User: What is the target, and where is the site?

Advisor: It is a bacterial cobalamin adenosyltransferase, possibly just one domain. The site spans helices, loops and strands, mixing hydrophobic and charged side chains. All structures and binding effects here are inferred by computation, not observed.

User: The binder is an antibody Fv, with heavy (HC) and light (LC) chains each numbered sequentially.

Target: MVTLADARRVIAAAEQKAGEIGQPMNIAVADAGGNLVAHVRMDGAWMGSVDISIKKAWTSRAFDIATKDLAPLSQPGKDFFGIHASNDGRVMIFAGGIPLKRDGQVVGAIGVSGGSGKQDHEVAEAGAKAF

Starting design: VH: DVQLQESGPSLVKPSQTLSLTCSVTGDTVSSKPWSWIRKFPGNRLEYMGFVFFEGRTSYNPSLKSRISITRDTSKNQYYLDLNSVTTEDTATYYCANFPGDYWGQGTLVTVSA VL: DIVLTQSPATLSVTPGNSVSLSCRASQSIDDYLHWYQQKSHESPRLLIKYADTRESGIPSRFSGSGSGTDFTLSINSVETEDFGMYFCQQRYDSTSTFGGGTKLEIK

Computed backbone of the complex, before any changes:
Amino acid sequence: MVTLADARRVIAAAEQKAGEIGQPMNIAVADAGGNLVAHVRMDGAWMGSVDISIKKAWTSRAFDIATKDLAPLSQPGKDFFGIHASNDGRVMIFAGGIPLKRDGQVVGAIGVSGGSGKQDHEVAEAGAKAF
Amino acid sequence: DVQLQESGPSLVKPSQTLSLTCSVTGDTVSSKPWSWIRKFPGNRLEYMGFVFFEGRTSYNPSLKSRISITRDTSKNQYYLDLNSVTTEDTATYYCANFPGDYWGQGTLVTVSA
Amino acid sequence: DIVLTQSPATLSVTPGNSVSLSCRASQSIDDYLHWYQQKSHESPRLLIKYADTRESGIPSRFSGSGSGTDFTLSINSVETEDFGMYFCQQRYDSTSTFGGGTKLEIK
Repeated sequence: MVTLADARRVIAAAEQKAGEIGQPMNIAVADAGGNLVAHVRMDGAWMGSVDISIKKAWTSRAFDIATKDLAPLSQPGKDFFGIHASNDGRVMIFAGGIPLKRDGQVVGAIGVSGGSGKQDHEVAEAGAKAF
Repeated sequence: DVQLQESGPSLVKPSQTLSLTCSVTGDTVSSKPWSWIRKFPGNRLEYMGFVFFEGRTSYNPSLKSRISITRDTSKNQYYLDLNSVTTEDTATYYCANFPGDYWGQGTLVTVSA
Repeated sequence: DIVLTQSPATLSVTPGNSVSLSCRASQSIDDYLHWYQQKSHESPRLLIKYADTRESGIPSRFSGSGSGTDFTLSINSVETEDFGMYFCQQRYDSTSTFGGGTKLEIK
């Protein structure tokens, strides 16, 4: 189970990475049900990325896949094209969402938004490693 | 811990269907993508495909007319059916999670008359 | 399909020395390149994901680098348990492909 203490630790590690690369981020942590546990918006982070970070966490838990890995499966002409229109538009098909695992099981997810896809994923990885 | 175990026949005749089962313990088959990958003699690996949410699949185009990957969530298993096999389908078959963090032990399937 | 070309096909090394293994993609795959080790009679083991990110539990002597088309797996101070096959895999396309492998063997 993802506790608030877990979420704070994950977010702190992600914030540190975001600071190191000079990119303000929105960082969200969701539990096993896909419900938000915690979110931070770093000063200067894009307001539109509040929702996006939360939805990236939701997407990663809902499909137990990093959103970076979902992206190539869901492009026009690919087998999962259209997935981004499902679930009332909650499915994010670009990098920044990563499942959180404990004992081999996905128990939650982190979602990061505010930079390039590479930056978002890098920050999310830093958070996930601290879980 | 997650464990994946392949099972099925070790010998299949040409033109028949190769059918394999992957039994998953320590994880669930229902919502996650699960893959089949094979290794030919000579160490060439081929990604065959995976099954994902609602039983939807993605297949290697070279296999698309012959392959079926399905699952049974009540048994926590997923399956490979490869139709119309030839001797070129002789390989060690692995089940694995998508994207490839955990692999089964592999099972050698020989296609021979 | 995206073709991955690994070189060399075989690499002989004395334990304690360092090696680099190459994987070249037929088109840009950004950083969607992953490295696997497979020892005799074992299943493949993920070492490096997304070109440069070491998987949990993988010794620090393994590192990856590169982006686009040219990728390198480096092993500093090769140990006897490191001998075996190494494969790269691209996950840039929904149809994933593997390289032909590099055999790392004792010199």

The first variant puts tyrosine in place of HC Phe50 and aspartate in place of HC Tyr102. What happens?

Advisor: Phe50 rests against target Leu73 and Phe80, while Tyr102 grazes target Gly104. The variant is predicted to bind more weakly. Tyr50 keeps only Phe80, Asp102 loses contact, and neighboring HC contacts loosen. The hydroxyl may suit this hydrophobic patch poorly, though either substitution could be responsible.

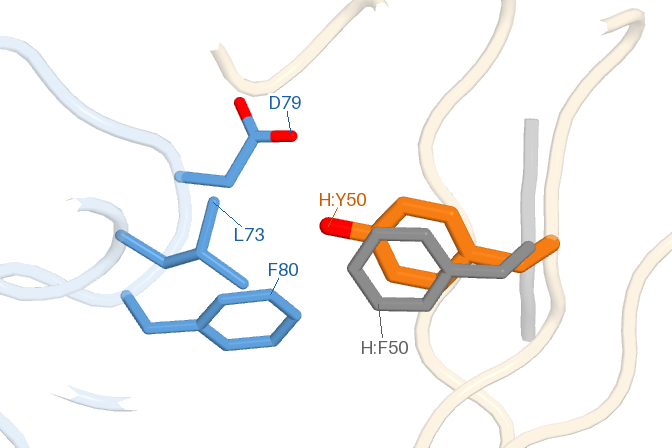
Tyrosine in place of HC Phe50 near target Leu73 and Phe80, with the old side chain gray, the new orange and the target blue. Here and below, any dashes link polar atoms that lie close in one sampled model; a bond that most other predictions lack is treated as absent in the text.

User: What about tyrosine in place of HC Ser58 and threonine in place of HC Tyr59?

Advisor: Ser58 hydrogen-bonds to target Asp79, which Tyr59 brushes. This pair is predicted to bind much more weakly. The hydrogen bond disappears, Thr59 makes no lasting contact, and LC Asp93 loses its salt bridge to target Lys78. A bulky ring probably fits poorly where serine sits.

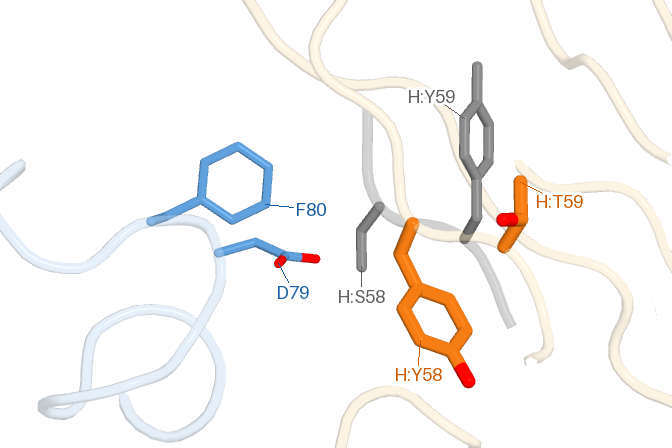
Tyrosine in place of HC Ser58 and threonine in place of HC Tyr59, with target Asp79 and Phe80.

User: And glutamate in place of LC Ser94, with proline in place of LC Thr95?

Advisor: Ser94 skims target Leu73 and Lys78; Thr95 has no regular partner. The variant is predicted to bind more tightly and becomes the working design. Glu94 lies against Leu73, despite nearing the like charge of target Asp79. Its longer side chain may add packing, while Pro95, also without a partner, may stiffen the loop.

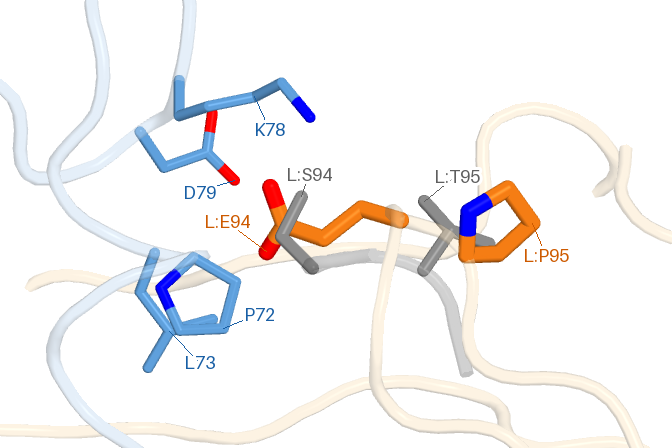
Glutamate in place of LC Ser94 and proline in place of LC Thr95, with target Leu73, Lys78 and Asp79.

User: How about histidine in place of HC Tyr59, serine in place of HC Tyr102 and tyrosine in place of LC Thr53?

Advisor: The old residues meet target Asp79 (faintly), Gly104 and Glu125, respectively. Together, the substitutions give a variant predicted to bind more weakly. Tyr53 spreads over target His121, Glu122 and Glu125 and hydrogen-bonds to the Glu122 backbone, but both HC positions lose contact. Those losses may outweigh the gain.

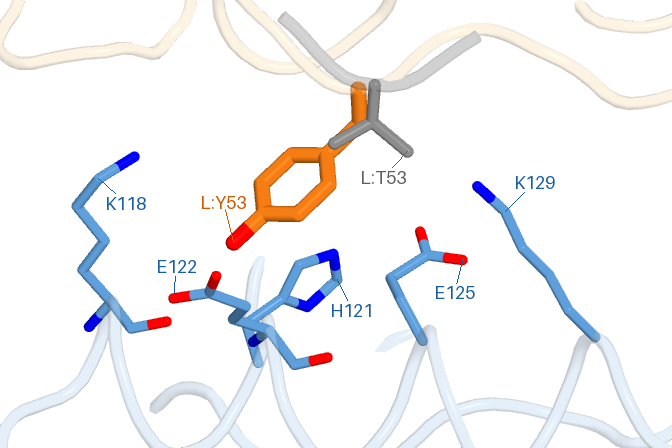
Tyrosine in place of LC Thr53, with target His121, Glu122 and Glu125.

User: What does tyrosine in place of LC Asp93 do alone?

Advisor: Asp93 forms a salt bridge with target Lys78. With tyrosine, the design is predicted to bind far more weakly. The neutral ring finds no stable partner, suggesting that the charge pairing matters.

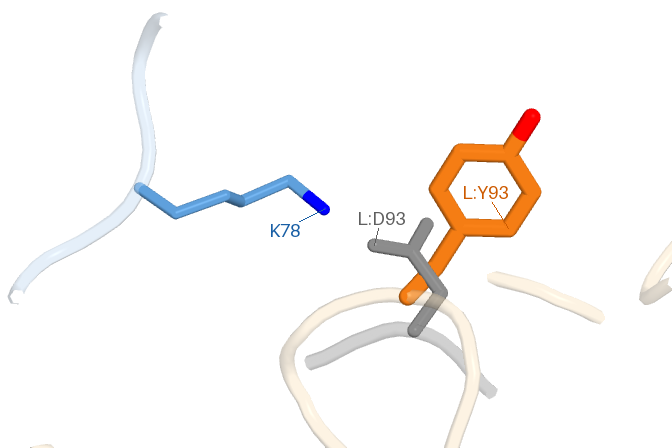
Tyrosine in place of LC Asp93, with target Lys78.

User: And lysine in place of HC Arg56, with alanine in place of HC Asp101?

Advisor: Arg56 hydrogen-bonds to the target Asp79 backbone and leans on Phe80; Asp101 pairs with target Lys101. The variant is predicted to bind about as tightly, so the working design stands. Lys56 retains Phe80, both polar links go, and HC Phe52 gains target Ile65. Those links may be dispensable, or offset by the new packing.

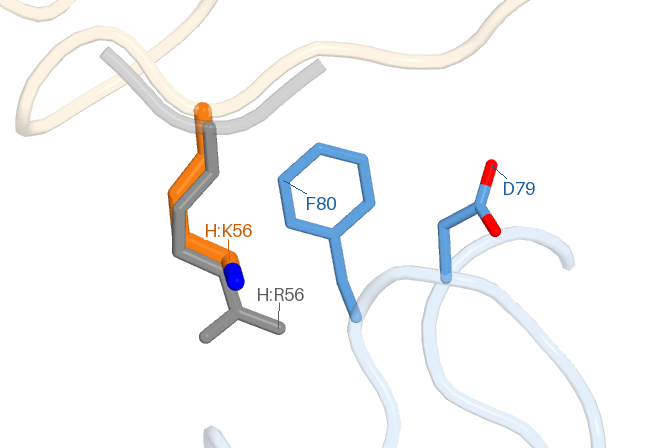
Lysine in place of HC Arg56, with target Asp79 and Phe80.

User: Consider glycine in place of HC Lys32, alanine in place of HC Pro99 and methionine in place of LC Glu55.

Advisor: Lys32 forms a salt bridge with target Asp64, Pro99 grazes target Asp69, and Glu55 has no consistent contact. This combination is predicted to bind more tightly, and all three substitutions enter the working design. Gly32 only skims target Phe63 and Asp64, while Ala99 and Met55 lack partners. LC Thr53 leaves target Glu125, but HC Pro33 and Phe52 gain target Ile65. Glycine may let the loop settle there, though its effect is not isolated.

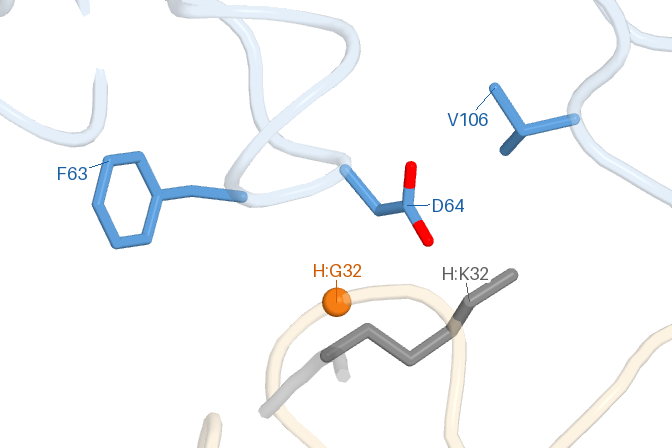
Glycine in place of HC Lys32, with target Phe63 and Asp64.

User: What about arginine in place of HC Gly32 and leucine in place of HC Thr57?

Advisor: Gly32 lightly meets target Phe63 and Asp64, as Thr57 does Asp79 and Phe80. The result is predicted to bind much more weakly. Arg32 merely brushes Asp64, without a salt bridge, and Leu57 brushes Asp79. These small contact changes do not explain the drop.

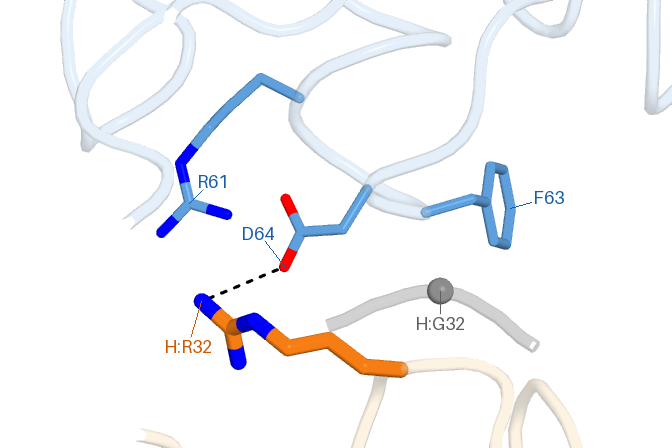
Arginine in place of HC Gly32, with target Phe63 and Asp64.

User: And leucine in place of HC Gly32, glutamate in place of LC Asp52 and glutamate in place of LC Tyr92?

Advisor: Beyond Gly32's light contacts, Asp52 pairs with target Lys118 and Tyr92 grazes target Pro72. The variant is predicted to bind more weakly. Leu32 meets target Asp64, but HC Pro33 loses Ile65. Glu92 remains marginal, and Glu52 drops the salt bridge, so side-chain length may matter there as well as charge.

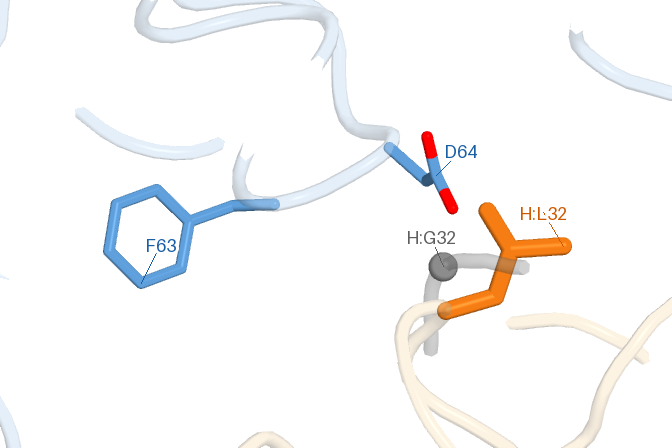
Leucine in place of HC Gly32, with target Phe63 and Asp64.

User: How does aspartate in place of HC Ser58 fare with leucine in place of LC Tyr32?

Advisor: Ser58 hydrogen-bonds to target Asp79. Tyr32 covers target Lys68 and Pro72 and hydrogen-bonds to the Lys68 backbone. Changing both yields a design predicted to bind more weakly. Asp58 faces a like charge, and Leu32 keeps only the Lys68 packing. A new salt bridge from LC Arg91 to target Asp69 apparently cannot compensate.

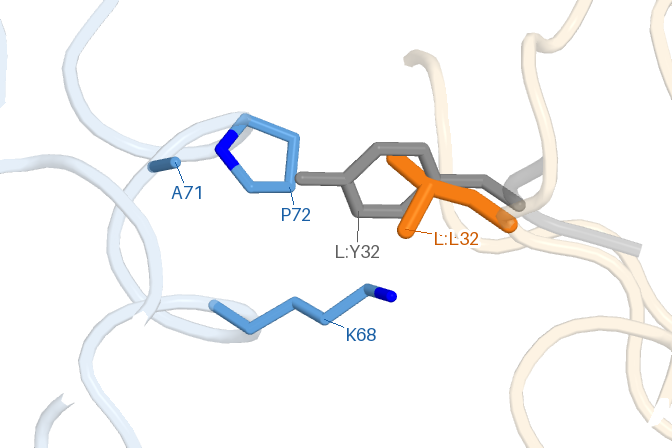
Leucine in place of LC Tyr32, with target Lys68 and Pro72.

User: What if asparagine goes in place of each of HC Ser31, Gly32 and Phe98?

Advisor: Ser31 rests on target Asp64, Gly32 skims Phe63 and Asp64, and Phe98 lies against Asp69 and Leu73. This variant is predicted to bind more weakly. Asn31 adds Phe63 and a hydrogen bond to the target Ala62 backbone, and Asn32 meets Asp64, but Asn98 loses contact. Removing the ring from Leu73 is a plausible cost.

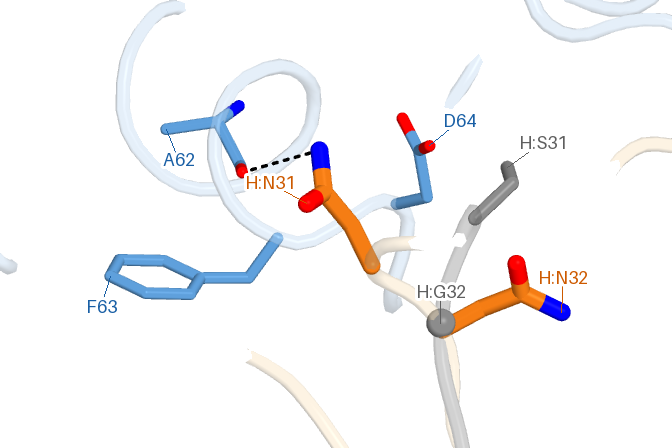
Asparagine in place of HC Ser31 and Gly32, with target Ala62, Phe63 and Asp64, the old binder overlaid on the new pose.

User: And arginine in place of HC Phe52, phenylalanine in place of LC Asp31 and tryptophan in place of LC Tyr32?

Advisor: Phe52 nestles against target Phe63, Ile65 and Phe80. Asp31 pairs with target Lys68, and Tyr32 holds Lys68 and Pro72. The trio is predicted to bind far more weakly. Its placement is too uncertain to read contacts, though putting a charge in a hydrophobic patch and removing a salt-bridge partner could both hurt.

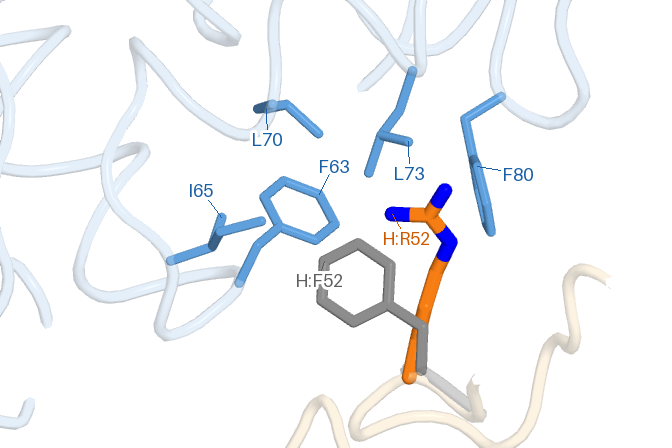
Arginine in place of HC Phe52, overlaid on the earlier pose, with target Phe63, Ile65 and Phe80.

User: What about aspartate in place of HC Gly55?

Advisor: Gly55 makes no lasting target contact. The variant is predicted to bind more tightly and becomes the working design. Asp55 has no partner either, so contacts cannot explain the gain; loop shape or overall charge might.

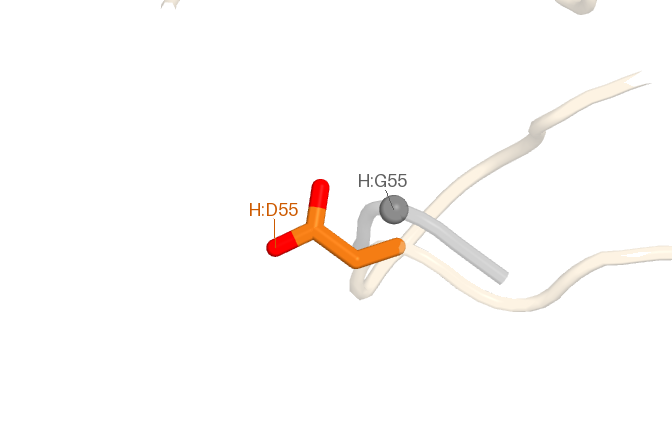
Aspartate in place of HC Gly55, with no target residue near enough to draw.

User: Now take aspartate in place of HC Ser31, leucine in place of LC Tyr32 and tyrosine in place of LC Asp93.

Advisor: Ser31 hydrogen-bonds to target Asp64, Tyr32 holds Lys68 and Pro72, and Asp93 pairs with Lys78. The altered design is predicted to bind more weakly. Asp31 sits against a like charge, Leu32 keeps only Pro72, and Tyr93 just grazes Lys78. Each loses a polar link, so all may contribute.

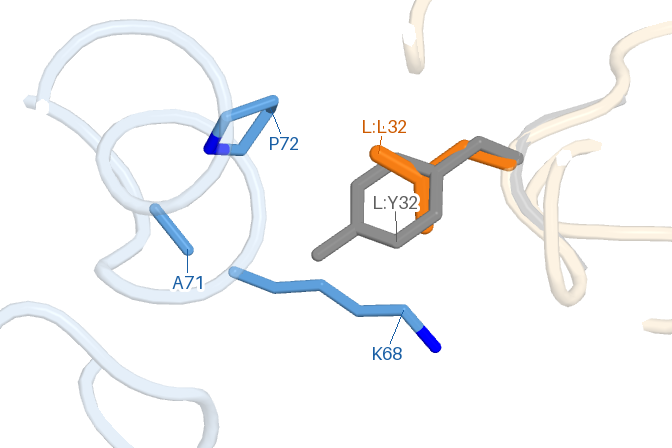
Leucine in place of LC Tyr32, with target Lys68 and Pro72.

User: And threonine in place of HC Ser31, alanine in place of LC Tyr32 and asparagine in place of LC Tyr92?

Advisor: Ser31 and Tyr32 have the contacts just described, and Tyr92 brushes target Pro72. This set is predicted to bind much more weakly. Thr31 keeps the hydrogen bond and Asn92 still brushes Pro72, but Ala32 loses contact, making it the likeliest cause. HC Asp27 also loses a salt bridge to target Lys101, despite gains elsewhere.

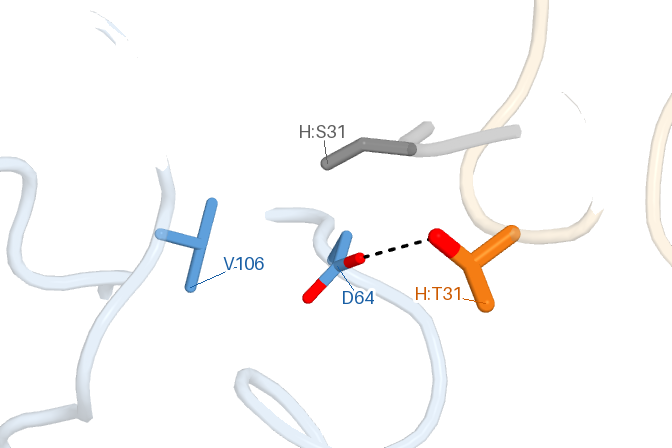
Threonine in place of HC Ser31, with target Asp64 and Val106.

User: Which design is best overall?

Advisor: The working design carrying HC Gly32, Asp55 and Ala99 with LC Met55, Glu94 and Pro95. It is predicted to bind much more tightly than the start, with a confidently modelled interface.

Final design: VH: DVQLQESGPSLVKPSQTLSLTCSVTGDTVSSGPWSWIRKFPGNRLEYMGFVFFEDRTSYNPSLKSRISITRDTSKNQYYLDLNSVTTEDTATYYCANFAGDYWGQGTLVTVSA VL: DIVLTQSPATLSVTPGNSVSLSCRASQSIDDYLHWYQQKSHESPRLLIKYADTRMSGIPSRFSGSGSGTDFTLSINSVETEDFGMYFCQQRYDEPSTFGGGTKLEIK

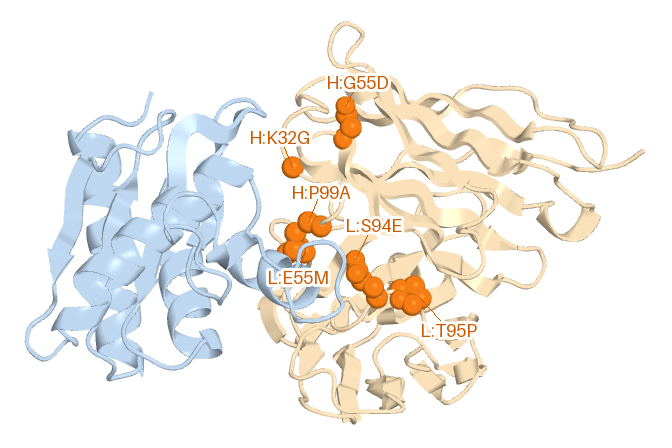
The final complex, with the target pale blue, the binder pale orange and side chains that differ from the start as orange spheres.

User: What does this target want from a binder?

Advisor: The predictions favor phenylalanines at HC 50, 52, 53 and 98 over target Phe63, Ile65, Leu73, Phe80 and Ile83. They favor aspartates at LC 31, 52 and 93 facing target Lys68, Lys118 and Lys78, and LC Tyr32 against Lys68 and Pro72. Serines at HC 31 and 58 suit target Asp64 and Asp79, while LC Tyr50 hydrogen-bonds to Asp69.

They disfavor polar replacements for those phenylalanines, aspartate at either serine, bulk at HC 32 or 58, and a smaller side chain at LC 32. Most of these preferences come from combined substitutions; the best isolated evidence supports keeping LC Asp93 and adding HC Asp55.